Shaping a minibinder against a MIS12 homolog

We start with a 71-residue, three-helix minibinder that lies across a mostly helical surface of the protein MIS12 homolog from Henosepilachna vigintioctopunctata. None of these binders has been made or tested, so every structure and binding effect here is a prediction.

Target sequence: MAELNHNRFDQDEHEKYYFGCSSTEVYDSFKYSIIKCITSFMDECRKTLLEENRHVDKELIGSEIEALKEVYLKACFEELEKFKGVLQDIFSIPPNVDSLRKEVEELEKEFLREKMFLEILKQEKEIIVKLQPILLDTKMALSNLKNEEGIEKKEKLQKLLKRHDTFLKNLVCNTKIFNI

Starting binder: MMNLKAGRKFVRFLAEMVNPDTPEELKEVVRNLAKINLDKVERLIEFIKEHVGGDTSELEELAEELREIAS

A model of the two together, with the target as the first chain:
């Protein structure tokens, strides 16, 4: 019984999440309305019969109306239990809905990760585009050196360019880390 | 002469519940509630005719409306 009540509570919360209300709320509201209507109708009938038929035994009218009210409510309660079952079936959430929702959430997380990686790649492309003309100018300068002093200077320049290239690669890597 | 305001409100409530947008399973429950109400209204009419006397025309109108809802 406690386990069943806990499962009903969890089911009601799932129904509220997907539909905006629970089958229990709808059933309780409908049941209350039906009981109220029947009670008001029977009371109205009692009052009217007593007022318009003063020559008739008041206990006869009262007892018949009360007996009819009881049978009426009992019959309606039996049908209301069927209504409760129908509502629960209509509000039924297929067993795999929570699994599908979790799968959608994981796909959304994956999409955001791919989008972030795409932004990182765009930043790398921009840096490479900026470095290409520097490397081209350096290559041309190195190819123009032709004497022994020029050869020595070319070797020194090549070492400096490697150091700068390494520094720029390290700077690009550190920028990606700090921007993430 | 009976003035059955509460009875007419109840019948109207049931009639509104069987509109085309209502799920068929719920319409059947409402039709069954209308059949229960009709049976009890008819028993009340017979009780009045046999033991009380007087005008039952308002109750007979409610019974006809309930019959339409239950069909």
């Amino acid at each position: 019984m406690a386990e069943l009540n806990h499962n009903r509570f969890d089911q009601d919360e799932h129904e509220k999440y997907y539909f905006g209300c629970s089958s229990t709320e709808v059933y309780d509201s409908f049941k209350y309305s039906i009981i109220k209507c029947i009670t008001s109708f029977m009371d109205e009938c009692r009052k009217t019969l007593l007022e318009e038929n003063r020559h008739v035994d008041k206990e006869l009218i009262g007892s018949e109306i009360e007996a009819l009210k009881e049978v009426y409510l009992k019959a309606c309660f039996e049908e209301l239990e069927k209504f409760k079952g129908v509502l629960q079936d209509i509000f039924s959430i297929p067993p795999n809905v929570d699994s599908l929702r979790k799968e959608v959430e994981e796909l959304e997380k994956e999409f955001l990760r791919e989008k972030m990686f795409l932004e990182i790649l765009k930043q790398e492309k921009e840096i490479i585009v900026k470095l290409q003309p520097i490397l081209l100018d350096t290559k041309m300068a190195l190819s123009n050196l032709k004497n022994e002093e020029g050869i020595e200077k070319k070797e020194k320049l090549q070492k400096l360019l490697k150091r700068h290239d390494t520094f720029l690669k390290n700077l690009v890597c550190n920028t990606k880390i700090f921007n993430i | 002469m009976m003035n059955l305001k509460a009875g007419r409100k109840f019948v109207r409530f049931l009639a509104e519940m069987v509109n085309p947008d209502t799920p068929e399973e719920l319409k059947e429950v409402v039709r069954n509630l209308a059949k229960i109400n009709l049976d009890k209204v008819e028993r009340l009419i017979e009780f009045i005719k046999e033991h009380v006397g007087g005008d039952t025309s308002e109750l007979e109108e409610l019974a006809e409306e309930l019959r339409e809802i239950a069909s």

The binder's opening loop rests on target T48 and L49, and helix 1 runs along the target from E44 back to F30. Helix 2 covers a long stretch that includes target F83, E79, Y72, L68 and L60, while helix 3 reaches target F41. All edits are to the binder, and each mutant is made from and compared with the working design, our best so far.

1. Binder V29 and H51, in helix 2, rest on target F83 and L60 respectively. Is V29M+H51F worth making? Probably not; binding is predicted to fall sharply. The mutant has no reliable placement on the target, so there are no new contacts to explain the loss or tell us which edit causes it.

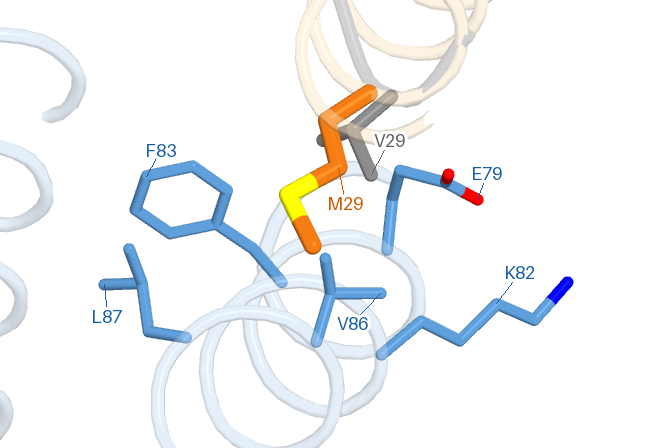
V29M, overlaid on the earlier pose near target K82, F83 and V86, with the old side chain gray, the new one orange and target residues blue. Throughout, dashed lines are the polar contacts of just the one model drawn; some don't hold up in repeat predictions, and the text doesn't count them.

2. Binder L14 in helix 1 grazes target I34, and F47 in helix 2 sits against target L60, I61 and E64. What is L14A+F47Y likely to do to binding? Likely diminish it greatly. The prediction settles on no dependable complex. Alanine may remove support for helix 1, or tyrosine's hydroxyl may suit a largely greasy patch poorly.

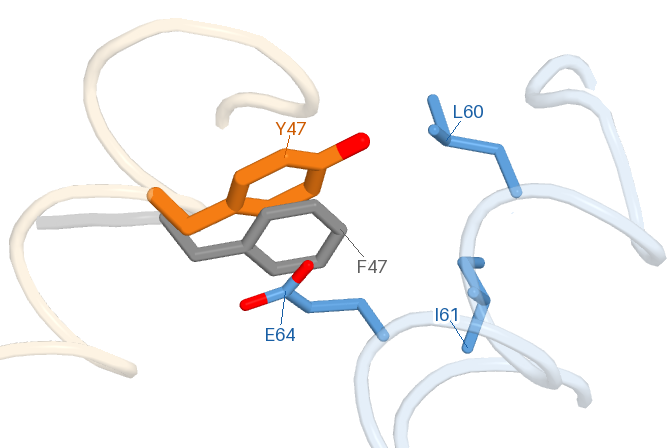
F47Y, overlaid on the earlier pose beside target L60, I61 and E64.

3. Binder M2 in the opening loop touches target T48 and L49, while I36 in helix 2 meets target Y72, A75 and C76. After M2Q+I36M, how well does the binder bind? Probably far less well, with no trustworthy pose predicted. Glutamine brings a polar amide to a nonpolar contact, and methionine trades a compact branch for a flexible chain. Either could be costly.

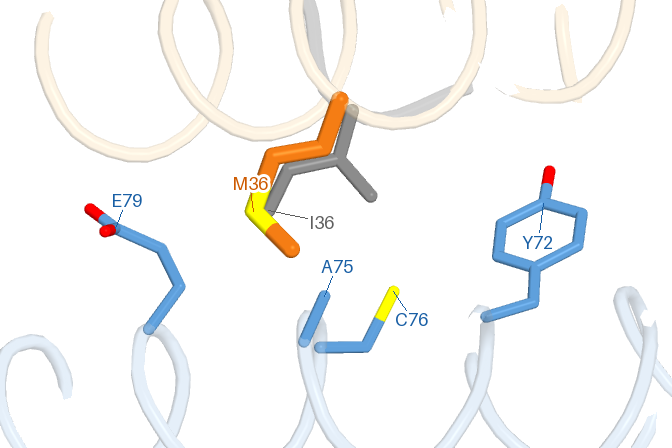
I36M, overlaid on the earlier pose near target Y72, A75, C76 and E79.

4. Binder G7 in helix 1 only brushes target F41 and E44, and L59 in helix 3 leans on that same F41. Would G7L+L59M pay off? Probably not, as a large loss of binding is predicted. No convincing arrangement emerges. Leucine may crowd a spot where glycine leaves room, though we cannot separate that from the methionine's effect.

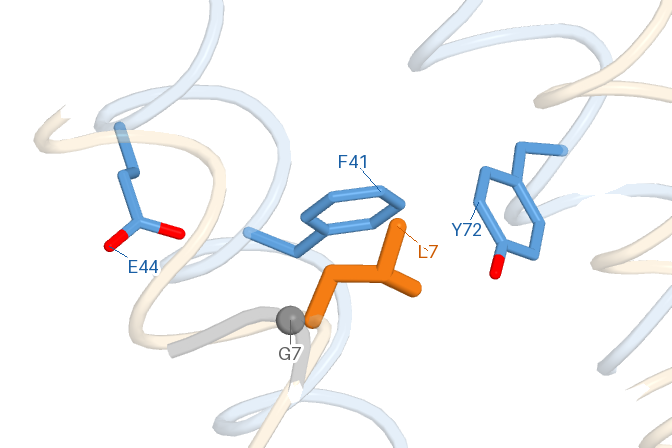
G7L, overlaid on the earlier pose with target F41, E44 and Y72.

5. Binder M2 lies on target T48 and L49, and A6 in helix 1 lies on target S40 and E44, its backbone hydrogen-bonding to E44. What should M2V+A6E do to binding? We expect it to weaken. Valine keeps the loop's contacts and adds target C45. Glutamate keeps alanine's contacts but puts a negative charge beside target E44, so repulsion is a plausible cause. Binder F10 also loses target I38, and binder K40 loses target L68.

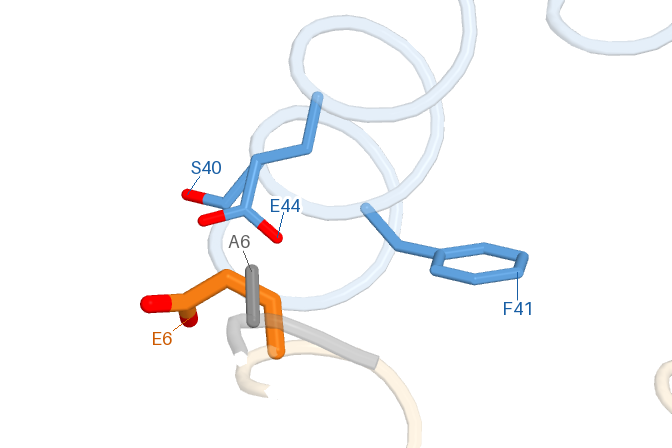
A6E beside target S40, F41 and E44.

6. Binder K9 in helix 1 has no lasting target contact, whereas K40 in helix 2 stretches over target L68, V71 and Y72. How does binding fare after K9Q+K40A? It is predicted to improve. Binder Q9 still has no steady partner, and A40 touches only target Y72. A small, helix-friendly side chain may suit this nonpolar patch better than lysine, although losing the charge at position 9 could also matter. Both edits enter the working design.

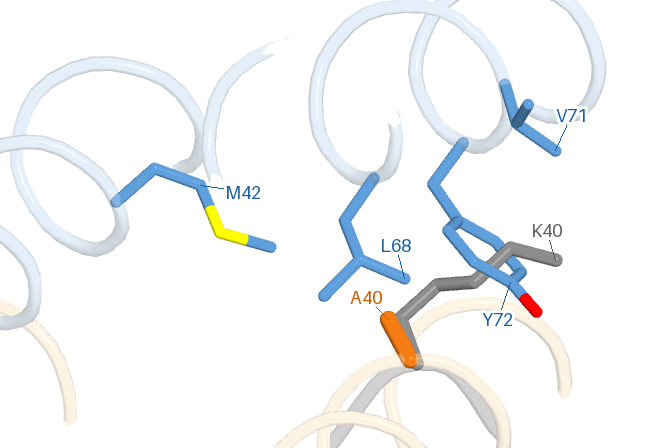
K40A among target M42, L68, V71 and Y72.

7. Binder D39 in helix 2 now touches and hydrogen-bonds to target Y72, and L62 in helix 3 meets target F41. Is D39E+L62M worth it? Not for binding; little change is expected. Binder E39 stays against the tyrosine without the hydrogen bond, and M62 keeps leucine's contact. That bond may be dispensable, and methionine seems a fair substitute here. Neither edit is kept.

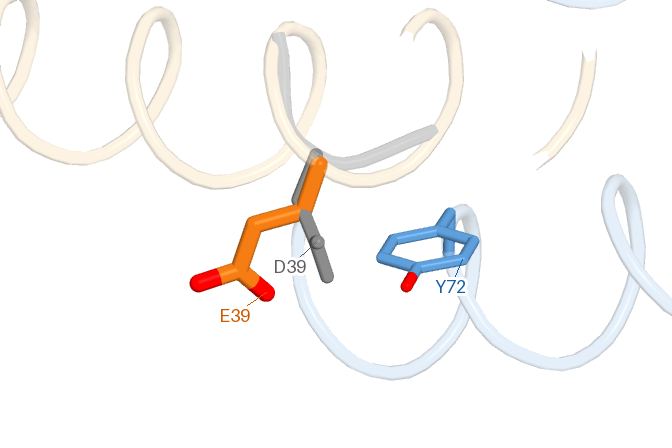
D39E next to target Y72.

8. In helix 1, binder F13 covers target F30, S33 and I34, while L14 skims that I34. What is the likely effect of F13I+L14K? Binding is predicted to diminish. Binder I13 only grazes target C37, and K14 finds no steady partner. Binder L44 gains target F41, but F10 loses target I38, and the backbones of binder K5 and G7 release target E44. Helix 1 appears less well seated, through lost packing, the new charge or both.

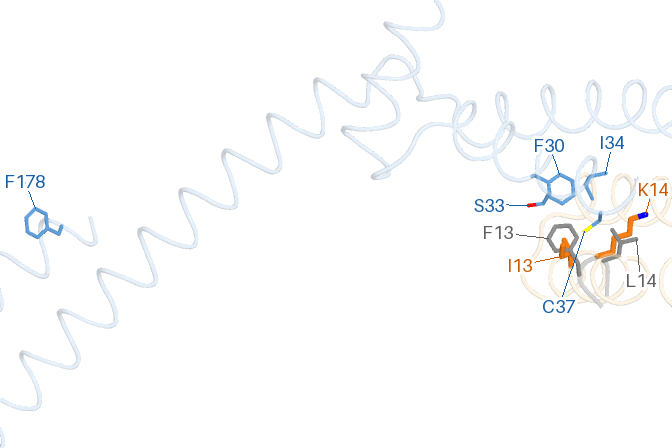
F13I+L14K with target F30, S33, I34 and C37.

9. Binder L14 is just within reach of target I34, and I36 nestles against target Y72, A75 and C76. After L14R+I36V, how well does the binder hold? Less well than before, the prediction says. Binder V36 keeps the same partners, R14 has none that last, and the backbone bonds from binder K5, A6 and G7 to target E44 disappear. Every replacement of L14 accompanies a loss, suggesting that it supports helix 1, though it never changes alone.

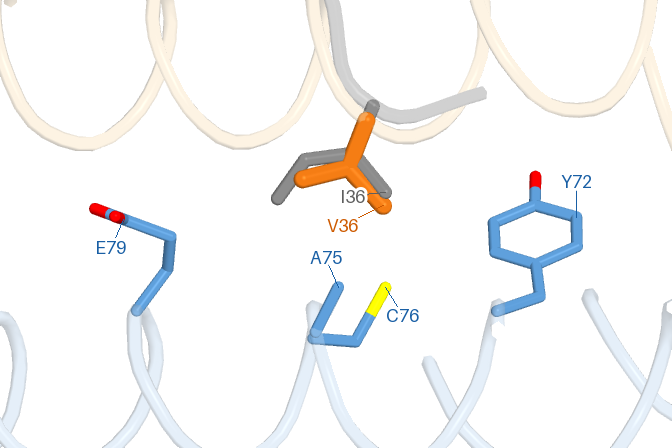
I36V against target Y72, A75, C76 and E79.

10. Binder G7 now hydrogen-bonds through its backbone to target E44, and A40 rests on target Y72. Should we make G7L+A40G? Probably not; predicted binding drops steeply. Binder L7 reaches target F41 and M2 gains target C45, but G40 hardly meets target L68 and Y72. Helix 1 loses its backbone bonds to target E44 and its contact with target I38. Leucine may displace that helix, consistent with mutant 4, while glycine may loosen helix 2.

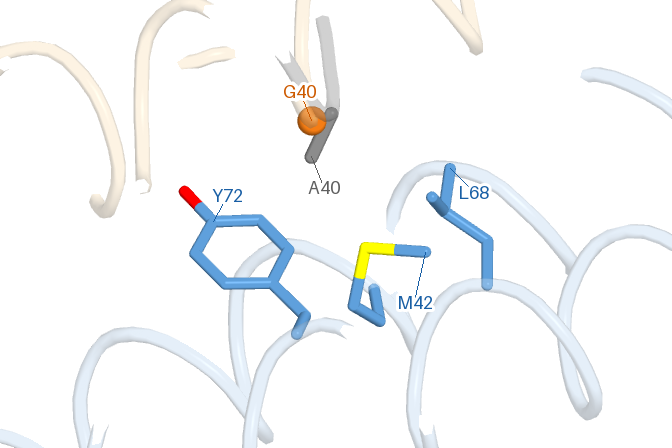
A40G near target M42, L68 and Y72.

11. Binder L44 in helix 2 bridges target C45 and L68, and L62 sits on target F41. What might L44V+L62F do to binding? A large decline is predicted. Binder F62 keeps its partner, but V44 merely brushes target M42, C45, I65 and L68. Binder M2 gains target C45 and N37 gains target I38, yet the backbone bonds to target E44 vanish. Valine may be too short for the gap, or phenylalanine too bulky for its place.

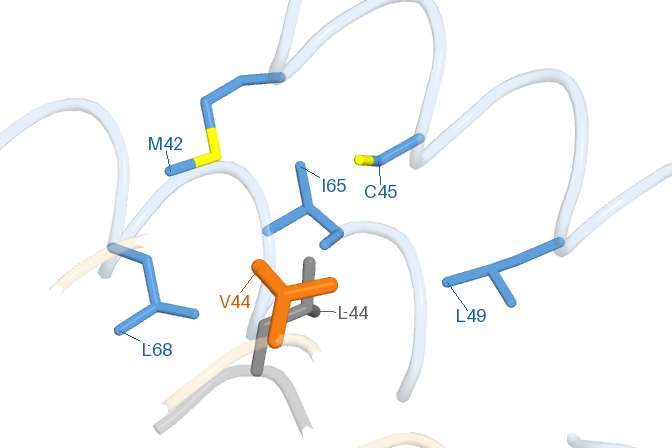
L44V among target M42, C45, L49, I65 and L68.

12. In helix 1, binder E16 makes no consistent target contact, and M17 lies against target F30. Where does binding stand after E16A+M17L? Probably about where it was, by prediction. Binder A16 remains unengaged and L17 still meets target F30, suggesting that either nonpolar side chain can serve at position 17. The working design stays as it is.

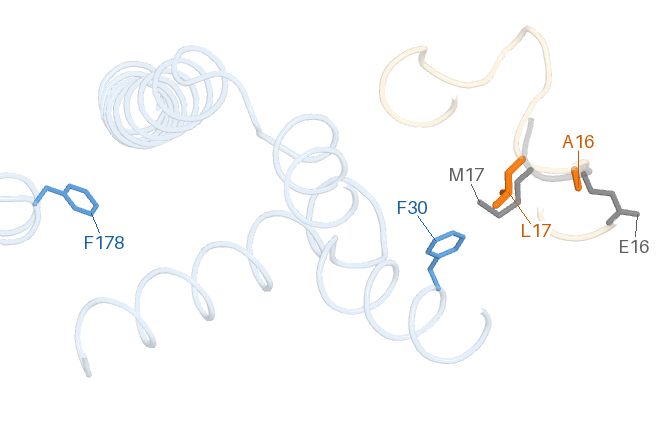
E16A+M17L with target F30 and F178.

13. Binder F10 in helix 1 fits against target I34, C37 and I38, and L62 touches target F41. Is F10K+L62V a useful move? Probably not; binding is predicted to fall. Binder K10 meets target C37 and F41 and hydrogen-bonds to target Y72, but leaves the isoleucines. Binder V62 has no steady contact, and G7 loses its bond to target E44. The new hydrogen bond apparently cannot repay the lost nonpolar packing.

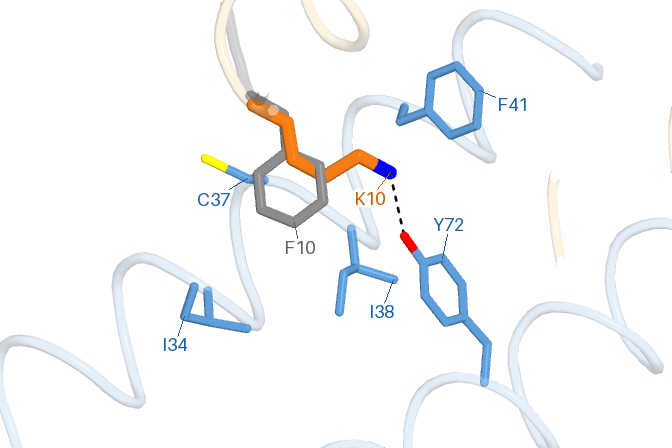
F10K among target I34, C37, I38, F41 and Y72.

14. Binder E16 has no regular partner on the target, and I48 in helix 2 touches target L49. What is E16D+I48V likely to do to binding? Likely very little, according to the prediction. Binder D16 stays free, V48 still reaches target L49, and binder L4 picks up target E44. Both positions seem to tolerate a shorter side chain of similar chemistry. We carry neither edit forward.

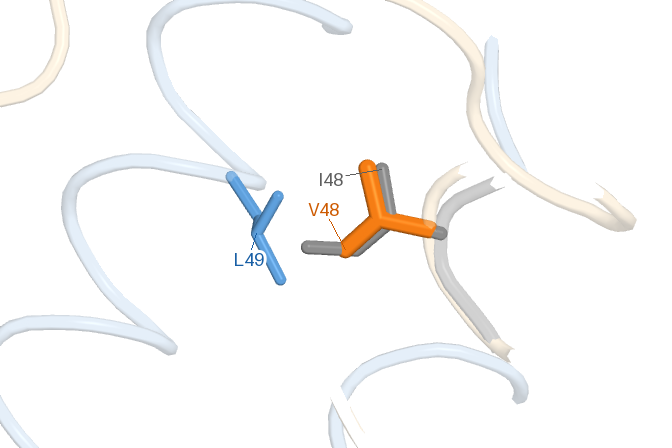
I48V beside target L49.

15. In helix 2, binder V29 rests on target F83, while N37 now only skims target I38 and C76. After V29E+N37G, how well does the binder bind? Probably better; a gain is predicted. Binder E29 lies against target K82 and F83, and G37 has no steady contact. Binder L4 and A6 gain target F41, and I36 gains target E79. Meanwhile, binder G7, F10 and E25 lose target E44, I38 and V86 respectively. The target's positive K82 may offset repulsion between the new glutamate and nearby target E79, or glycine may let the helices settle differently. Both edits join the working design.

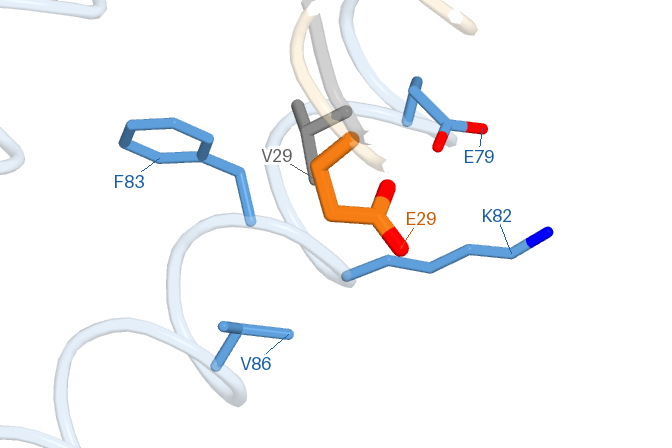
V29E near target E79, K82, F83 and V86.

16. Binder L4 in the opening loop now touches target F41, and L33 in helix 2 sits among target F30, C76 and E79. Is L4F+L33R worth trying? Probably not; binding is expected to be much weaker. The mutant cannot be placed with any certainty. Arginine may put too much bulk and charge into a largely nonpolar site, despite the nearby glutamate, but the new phenylalanine could also contribute.

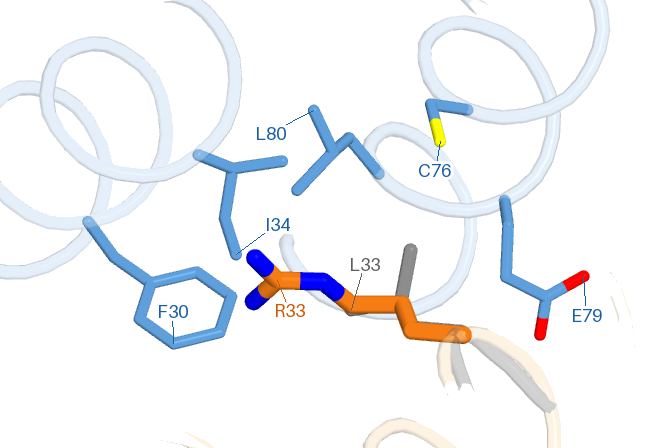
L33R, overlaid on the earlier pose among target F30, I34, C76, E79 and L80.

17. Binder M2 still meets target T48 and L49, and F13 covers target F30, S33 and I34. What should we expect M2F+F13I to do to binding? Likely enhance it, the prediction says. Binder F2 adds target C45 to the loop's contacts, and I13 retains target F30 and S33. Binder N3, A6 and F10 gain target E44, C37 and I38 respectively, while binder K5 and A6 lose their backbone bonds to target E44. The ring may anchor the loop better, though neither edit is tried alone. F13I also appears in mutant 8, so the loss there may reflect L14K or the different background. We keep both edits.

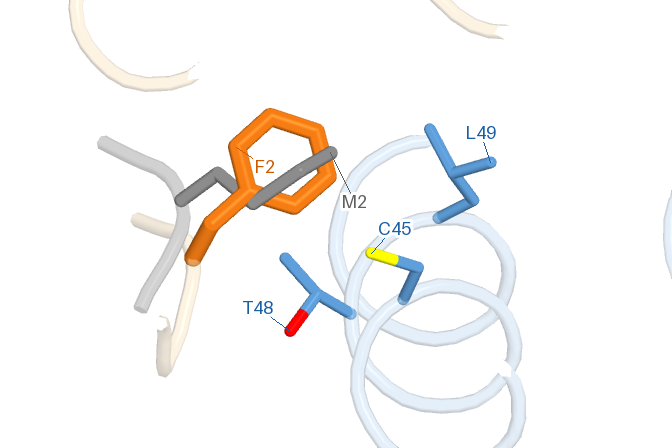
M2F against target C45, T48 and L49.

The best design overall is mutant 17, which carries M2F+K9Q+F13I+V29E+N37G+K40A. Its interface is modelled with confidence, and it is predicted to bind far better than the starting design.

Final binder: MFNLKAGRQFVRILAEMVNPDTPEELKEEVRNLAKIGLDAVERLIEFIKEHVGGDTSELEELAEELREIAS

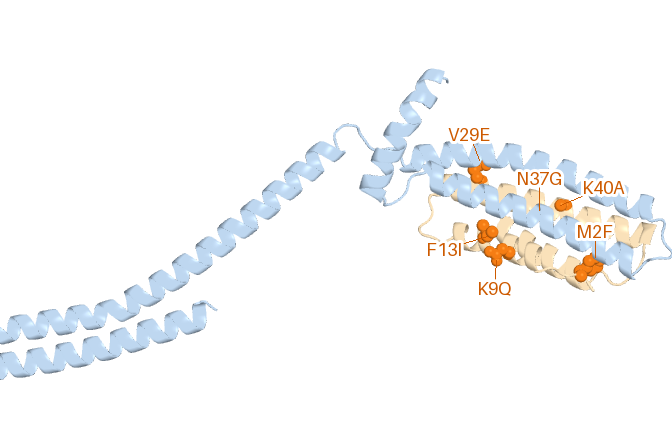
The whole final complex, with the target pale blue, the binder pale orange and the side chains that differ from the start as orange spheres.

So what does this target want? The predictions favor a broad, well-fitted nonpolar face, though paired edits make each preference an inference. Binder F2 covers target C45, T48 and L49, and F10 covers target I34, C37 and I38. Along binder helix 2, L26, L33, I36, L44 and F47 carry the interface from target I90 to L60. Binder L4, A6, V41, L44, L59 and L62 gather around target F41.

Around that core, the predictions favor alanine at binder position 40 against target Y72, leucine at 14, and glutamate at 29 near target K82 together with glycine at 37. Binder position 13 can take isoleucine in a suitable setting. Similar nonpolar side chains seem acceptable at 17, 48 and 62, and position 16 appears permissive.

The predictions argue against charge at binder positions 10, 14 and 33, an acid at 6 beside target E44, and leucine at 7. They also discourage shortening binder L44, reducing A40 to glycine, or replacing I36 or F47, even with the close relatives tried here. Preserving the nonpolar fit appears to matter more than keeping any particular hydrogen bond to target E44 or Y72.